The target is a colicin immunity domain-containing protein from Hymenobacter.

Target sequence: MNEANYRPIIEAYLGQQLSVDAYITAFMRQWKNDRDAQQPTSQQTTSDTLFARMMDRLFTSCDCYDENPEGPVGISESTLRDEVALFHPILWD

Starting nanobody, numbered sequentially along the chain: QVQLQESGGGLVQAGGSLRLSCAASGGIFSVFDMGWFRQAPGKEREFVAASSYNGGSTYYADSVRGRFTISRDNAKNTVYLEMNSLKPEDTAVYYCAASVDGIDPDTEPEDINFWGQGTQVTVSS

This is the structural model for those sequences.
């Protein structure tokens, strides 16, 4: 995973230049590209980096996003945005 | 802040050439598809050309294929539109566009995430 491919997406979202739907589209595209670039016998160490684990968590949150969360599995945009805002300084401060 | 800044427009005689430039800021150049749309007076904004974020695909409107070339300069975070064999029908405001969902001939203007301010191209006969 290359941090340079995620940081602009995250910062544009936090800076309100992307809607939540555009953020999810861009983030999930990048995450899937990285998944598909892994070798079939891929090293678990790449998936075990702190950056990789945090991106896997954000992908799950994108996947669980629900504009109108009424069930136990959906998350609101405010929850998703708070998670992204929490991760940014851990990664790049 | 993500911004798109066009340059290179102007007045040119039919058969002439122009090169448009669009500089992208905010780090989006390597992760967003980039392209060009144009809008002639009294018409809808229409697709012209696009280059995928990874440089793997280019697309052209049928009306410009063979005459216009889109290219990228990753070192300058800039996309170019080289316009050759210009016709009066090419007269329009040209807009730089960036999108997370790709840009191709079927992309509607409403699907674009970022627009430049536009640059006027006028082709006289």
């Amino acid at each position: 995973m290359n941090e340079a491919n995620y940081r602009p997406i995250i910062e544009a979202y936090l800076g309100q230049q992307l809607s939540v739907d555009a953020y999810i589209t861009a983030f999930m595209r990048q995450w899937k590209n990285d998944r598909d670039a892994q070798q079939p016998t891929s090293q678990q160490t790449t998936s075990d980096t702190l950056f990789a684990r945090m991106m896997d968590r954000l992908f799950t949150s994108c996947d669980c996003y629900d504009e109108n969360p009424e069930g136990p599995v959906g998350i609101s945009e405010s929850t998703l945005r708070d998670e992204v805002a929490l991760f940014h300084p851990i990664l790049w401060d | 802040q993500v911004q798109l800044q066009e340059s290179g427009g102007g007045l040119v005689q039919a058969g002439g050439s122009l090169r448009l430039s669009c500089a992208a800021s905010g780090g989006i150049f390597s992760v967003f598809d980039m392209g060009w749309f144009r809008q002639a007076p009294g018409k809808e904004r229409e697709f012209v050309a696009a280059s995928s974020y990874n440089g793997g695909s280019t697309y052209y409107a049928d009306s410009v294929r063979g005459r216009f070339t889109i290219s990228r300069d990753n070192a300058k975070n800039t996309v170019y539109l080289e316009m050759n064999s210009l016709k009066p029908e090419d007269t329009a405001v040209y807009y730089c566009a960036a999108s997370v969902d790709g840009i191709d001939p079927d992309t509607e203007p409403e699907d674009i995430n970022f627009w430049g301010q536009g640059t006027q191209v006028t082709v006289s006969s």

Every structure and effect here is computed, and nothing has been measured in the lab.

## Mutant 1: Y53W

Y53W is likely a setback. In the starting design, our baseline, Tyr53 of CDR2 packs against the target's Arg29 and hydrogen-bonds to its Asn33. Tryptophan is bulkier and has no hydroxyl, so it may fit poorly, but the mutant cannot be placed reliably enough to tell.

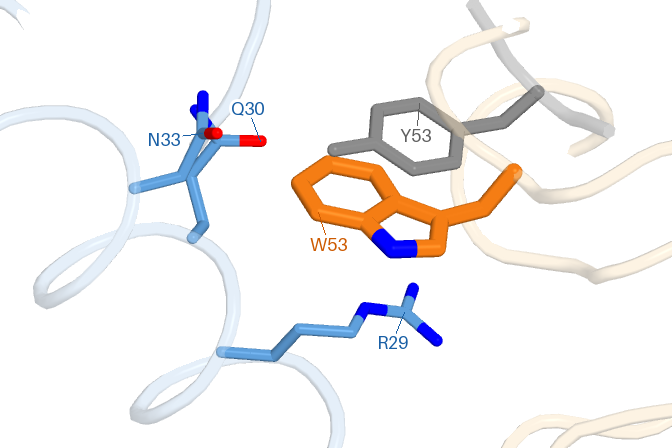
Y53W beside the target's Arg29, Gln30 and Asn33, with the old side chain gray, the new one orange and target residues blue. Only one of the repeated predictions is pictured each time, with dashes for its possible hydrogen bonds; the text counts only contacts that most of the models share.

## Mutant 2: F114G

The binder is altered by F114G, and its predicted grip loosens. Phe114 in CDR3 lies against Gln17 and Leu18 on a target loop. Glycine removes that ring and frees the backbone, either of which could explain why the model settles on no clear binding mode.

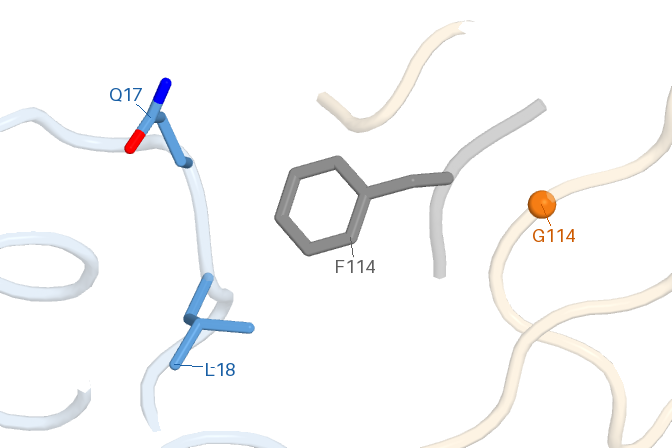
F114G with the target's Gln17 and Leu18.

## Mutant 3: F32I

With F32I, predicted binding goes up. Phe32 in CDR1 rests on the target's Leu18, whereas isoleucine only grazes the target's Arg29. The gains come elsewhere: the binder's Ile28 now meets target Pro8, and its Asp101 meets target Thr25. The smaller side chain may let the neighbouring loops settle more closely. F32I joins the baseline.

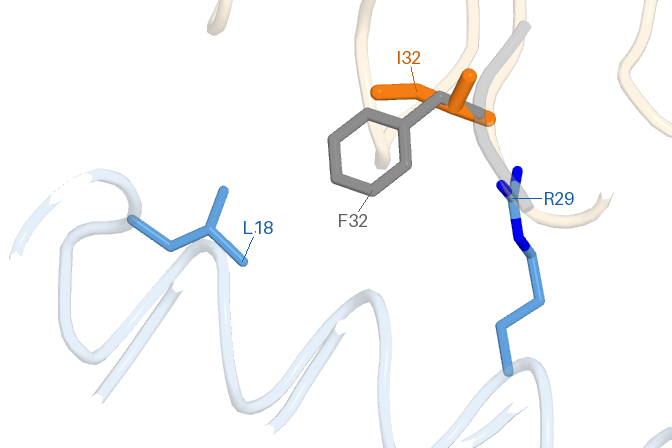
F32I with the target's Leu18 and Arg29.

## Mutant 4: N113I

The N113I variant is predicted to grip more tightly. Both asparagine and isoleucine at this CDR3 position contact the target's Leu18, so the partner stays the same. A hydrocarbon side chain probably suits that leucine better than a polar amide, which is costly to take out of water. N113I is carried forward.

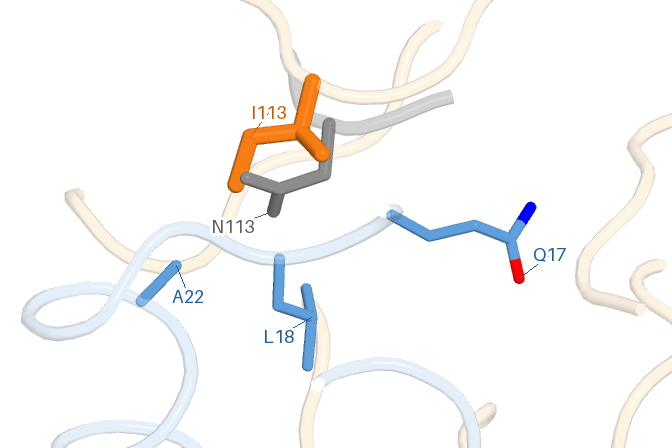
N113I with the target's Gln17, Leu18 and Ala22.

## Mutant 5: Y53W

After Y53W on this new baseline, the binder is predicted to bind more loosely. Here tyrosine and tryptophan both lie against the target's Arg29. The larger ring finds no new partner, though the contacts do not show why it fares worse.

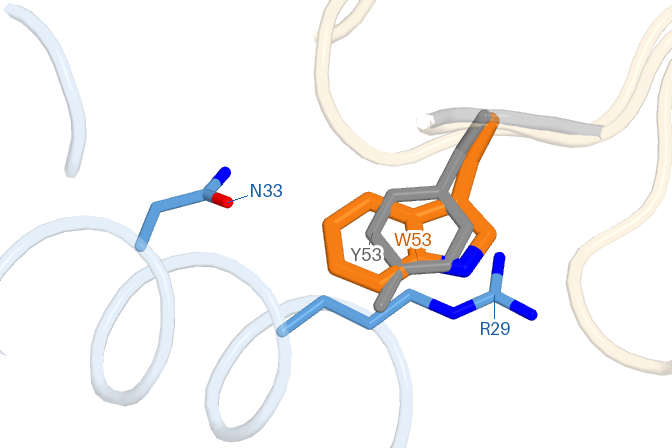
Y53W with the target's Arg29 and Asn33.

## Mutant 6: F114L

F114L is likely a major setback. Phenylalanine covers the target's Gln17 and Leu18, while leucine loses Leu18 and just brushes Gln17. The binder's Gln1 picks up contact with target Gln17 without making up the loss. Hydrophobicity alone seems insufficient, and the ring's reach and flat face probably matter.

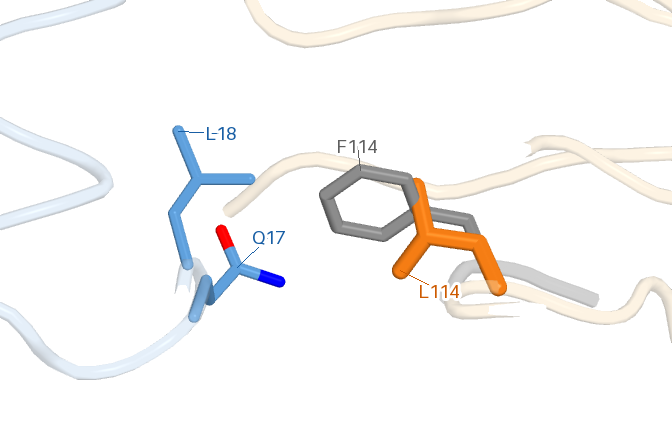
F114L with the target's Gln17 and Leu18.

## Mutant 7: D101H

Introducing D101H tightens the modelled grip. Asp101 in CDR3 makes only glancing contact with the target's Thr25 in this baseline, whereas histidine packs against the target's Asp21. Removing a negative charge near that carboxylate plausibly helps, as may the ring's added surface. D101H enters the baseline.

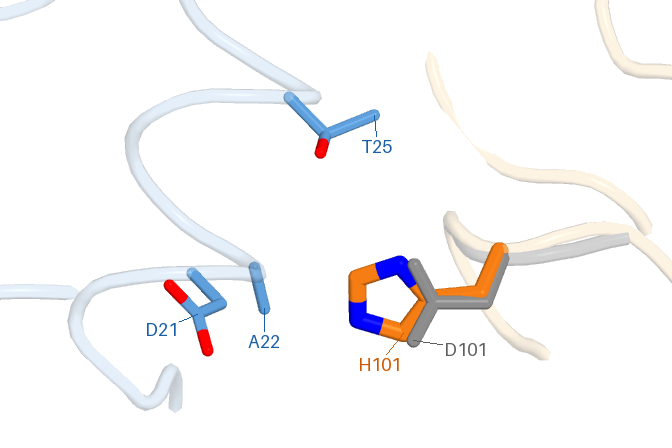
D101H with the target's Asp21, Ala22 and Thr25.

## Mutant 8: Y53W

With Y53W on the baseline that now carries His101, predicted binding drops sharply. Tryptophan keeps tyrosine's contact with the target's Arg29 and also reaches its Asn33, so the contacts do not explain the drop. Touching more of the target need not mean fitting it better.

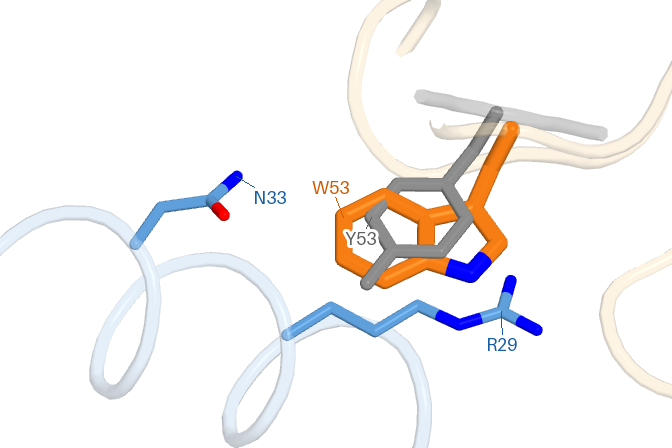
Y53W with the target's Arg29 and Asn33.

## Mutant 9: G26Y

The modelled grip of the G26Y variant loosens greatly. Gly26 in CDR1 skims the target's Pro8, while tyrosine sits against that proline and hydrogen-bonds to the target's Glu11. These contacts look favorable, so the cost may lie in the loop itself, where glycine allows backbone angles that other residues resist.

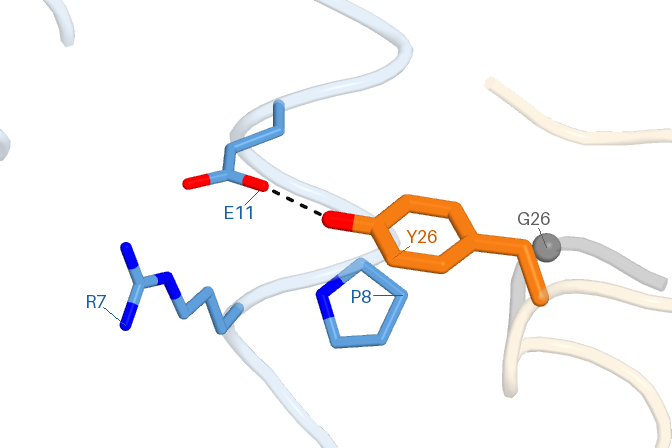
G26Y with the target's Arg7, Pro8 and Glu11.

## Mutant 10: S99L

After S99L, the binder is expected to bind far more loosely. Ser99 in CDR3 lightly touches the target's Arg29, and leucine makes no consistent contact with the target. So small a loss hardly accounts for the result. The extra bulk may disturb the binder's adjacent Val100 and His101.

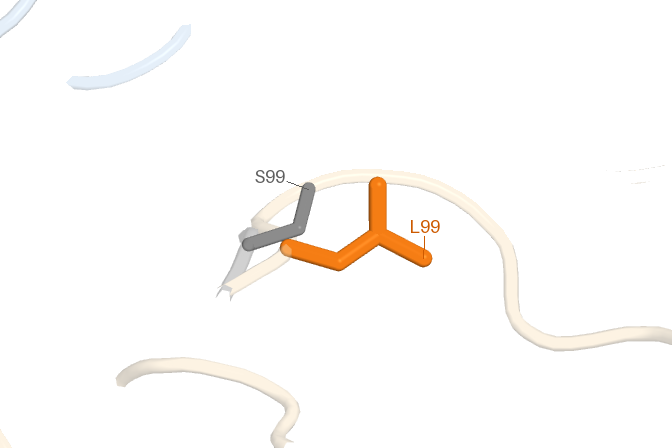
S99L, with no target residue near enough to be drawn.

## Mutant 11: I32A

I32A is likely a large step backward. Alanine loses isoleucine's faint contact with the target's Arg29, and the interface rearranges. The binder's Ile28 leaves target Ile9, and its Val31 stops packing against target Ala26 and Arg29.

New contacts do not compensate: the binder's Val31 meets target Asn5, its Val100 meets target Ala26, and its Tyr53 hydrogen-bonds to target Asn33. I infer that Ile32 props up CDR1, with alanine too small for the job and phenylalanine too large.

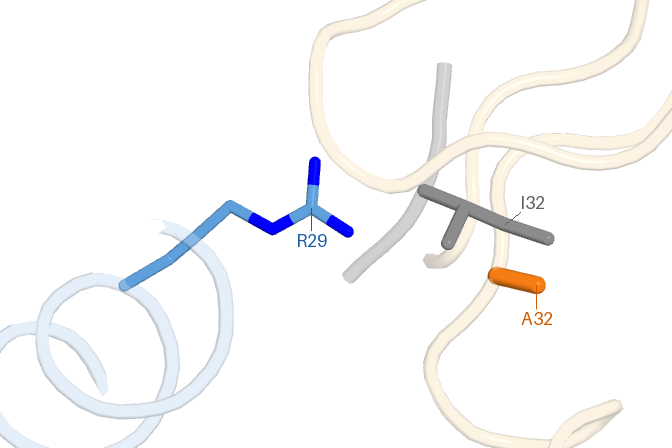
I32A with the target's Arg29.

## Mutant 12: F114W

The binder takes on F114W, and its predicted hold weakens greatly. Phenylalanine's packing against the target's Gln17 and Leu18 gives way to an arrangement too uncertain to interpret. Since glycine and leucine also lose ground, the site seems to select for shape as well as size.

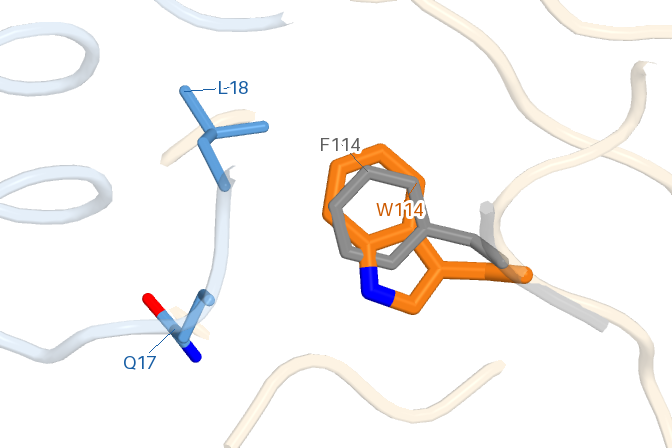
F114W with the target's Gln17 and Leu18.

## Mutant 13: G26S

With G26S, computed binding falls steeply. Serine skims the target's Pro8 just as glycine does, yet the binder's Ile28 loses target Ile9, and its Val31 loses packing against target Ala26 and Arg29. Meanwhile the binder's Val31, Val100 and His101 gain target Asn5, Ala26 and Thr25, respectively.

Much of this shift echoes I32A. With both a small and a large side chain faring badly at position 26, CDR1 probably depends on glycine's backbone freedom.

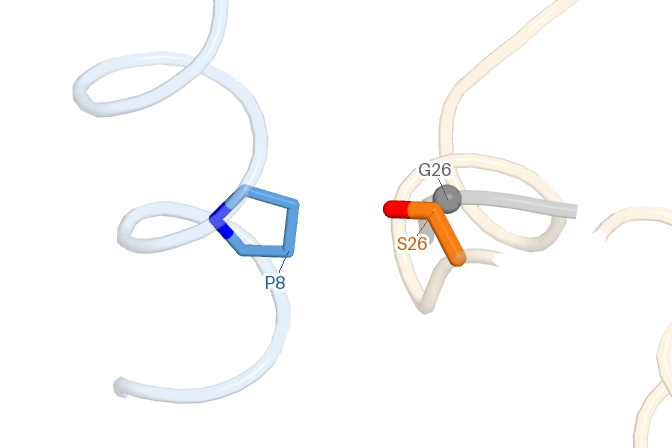
G26S with the target's Pro8.

## Mutant 14: I28V

The I28V variant's grip is expected to slacken markedly. Ile28 in CDR1 lies on Pro8 and Ile9, a hydrophobic patch on a target helix. Valine is just one carbon shorter and may fail to span the patch, although the model offers no trustworthy placement to check this against.

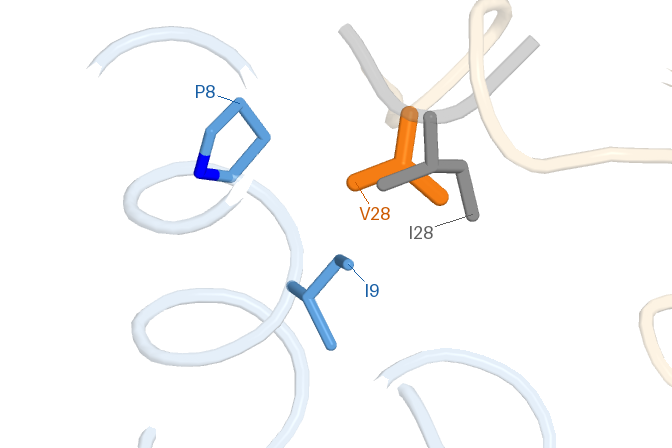
I28V with the target's Pro8 and Ile9.

## Mutant 15: I32D

After I32D, the binder is predicted to bind much more weakly. Isoleucine grazes the target's Arg29, so aspartate might seem to offer a salt bridge, but no convincing complex emerges. A short, charged side chain would plausibly be a poor substitute for a hydrophobic support within CDR1.

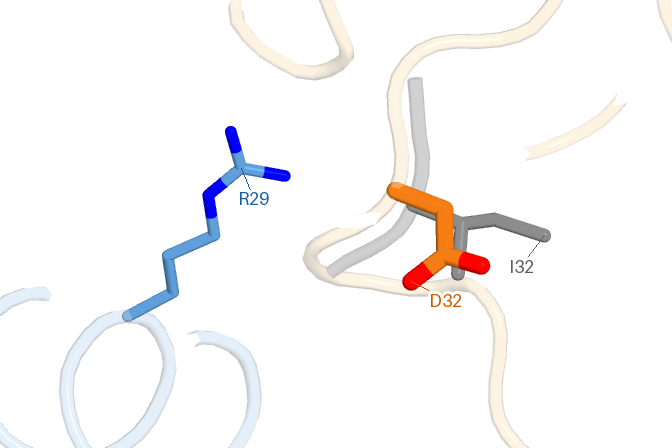
I32D laid onto the baseline's pose, with the target's Arg29.

## Mutant 16: I113H

I113H is likely a heavy loss. Ile113 makes light contact with the target's Gln17, Leu18 and Ala22 in this baseline, and with histidine the binder's position becomes uncertain. Histidine and asparagine are both polar and both trail isoleucine, which suggests a preference for a nonpolar side chain here.

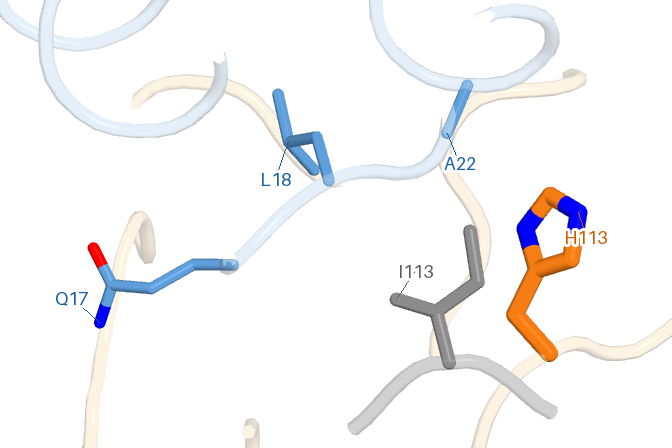
I113H with the target's Gln17, Leu18 and Ala22.

## The resulting design

The best design is mutant 7, combining F32I, N113I and D101H. It is predicted to bind far better than the starting nanobody, though its modelled interface is only moderately confident.

Final sequence: QVQLQESGGGLVQAGGSLRLSCAASGGIFSVIDMGWFRQAPGKEREFVAASSYNGGSTYYADSVRGRFTISRDNAKNTVYLEMNSLKPEDTAVYYCAASVHGIDPDTEPEDIIFWGQGTQVTVSS

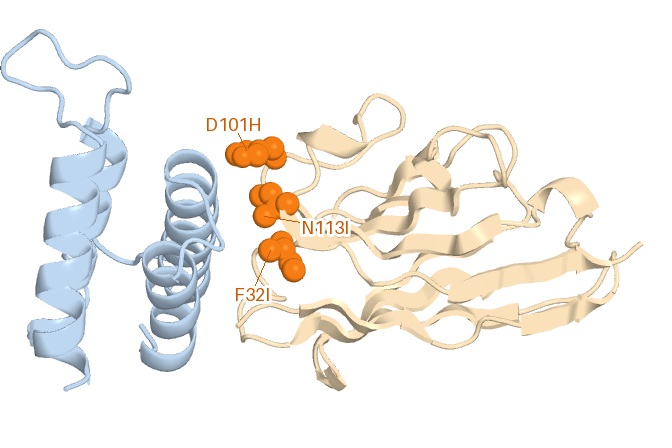
The final complex, with the target pale blue, the binder pale orange and side chains that differ from the start as orange spheres.

## What the target wants

The predictions favor close-fitting hydrophobic side chains on two target patches. Pro8 and Ile9 take the binder's Ile28. The Gln17–Leu18 loop takes the binder's Phe114, with nonpolar Ile113 alongside and framework Val2 adding packing and a backbone hydrogen bond to target Gln17.

The target's Arg29 is a hub. It hydrogen-bonds to the backbones of the binder's Val31 and Val100, forms a salt bridge with the binder's Asp33, and lies against Tyr53. The two valines also cover target Ile9, Ala22, Thr25, Ala26 and Gln30, though neither they nor Asp33 were varied. Near target Asp21, histidine is favored over aspartate at binder position 101.

The binder's Gly26, Ile32 and Ser99 seem worth keeping for loop shape, despite their scant target contact. The predictions argue against tryptophan at 53 or 114, smaller side chains at 28 or 114, alanine or aspartate at 32, leucine at 99, polar residues at 113, and replacing Gly26.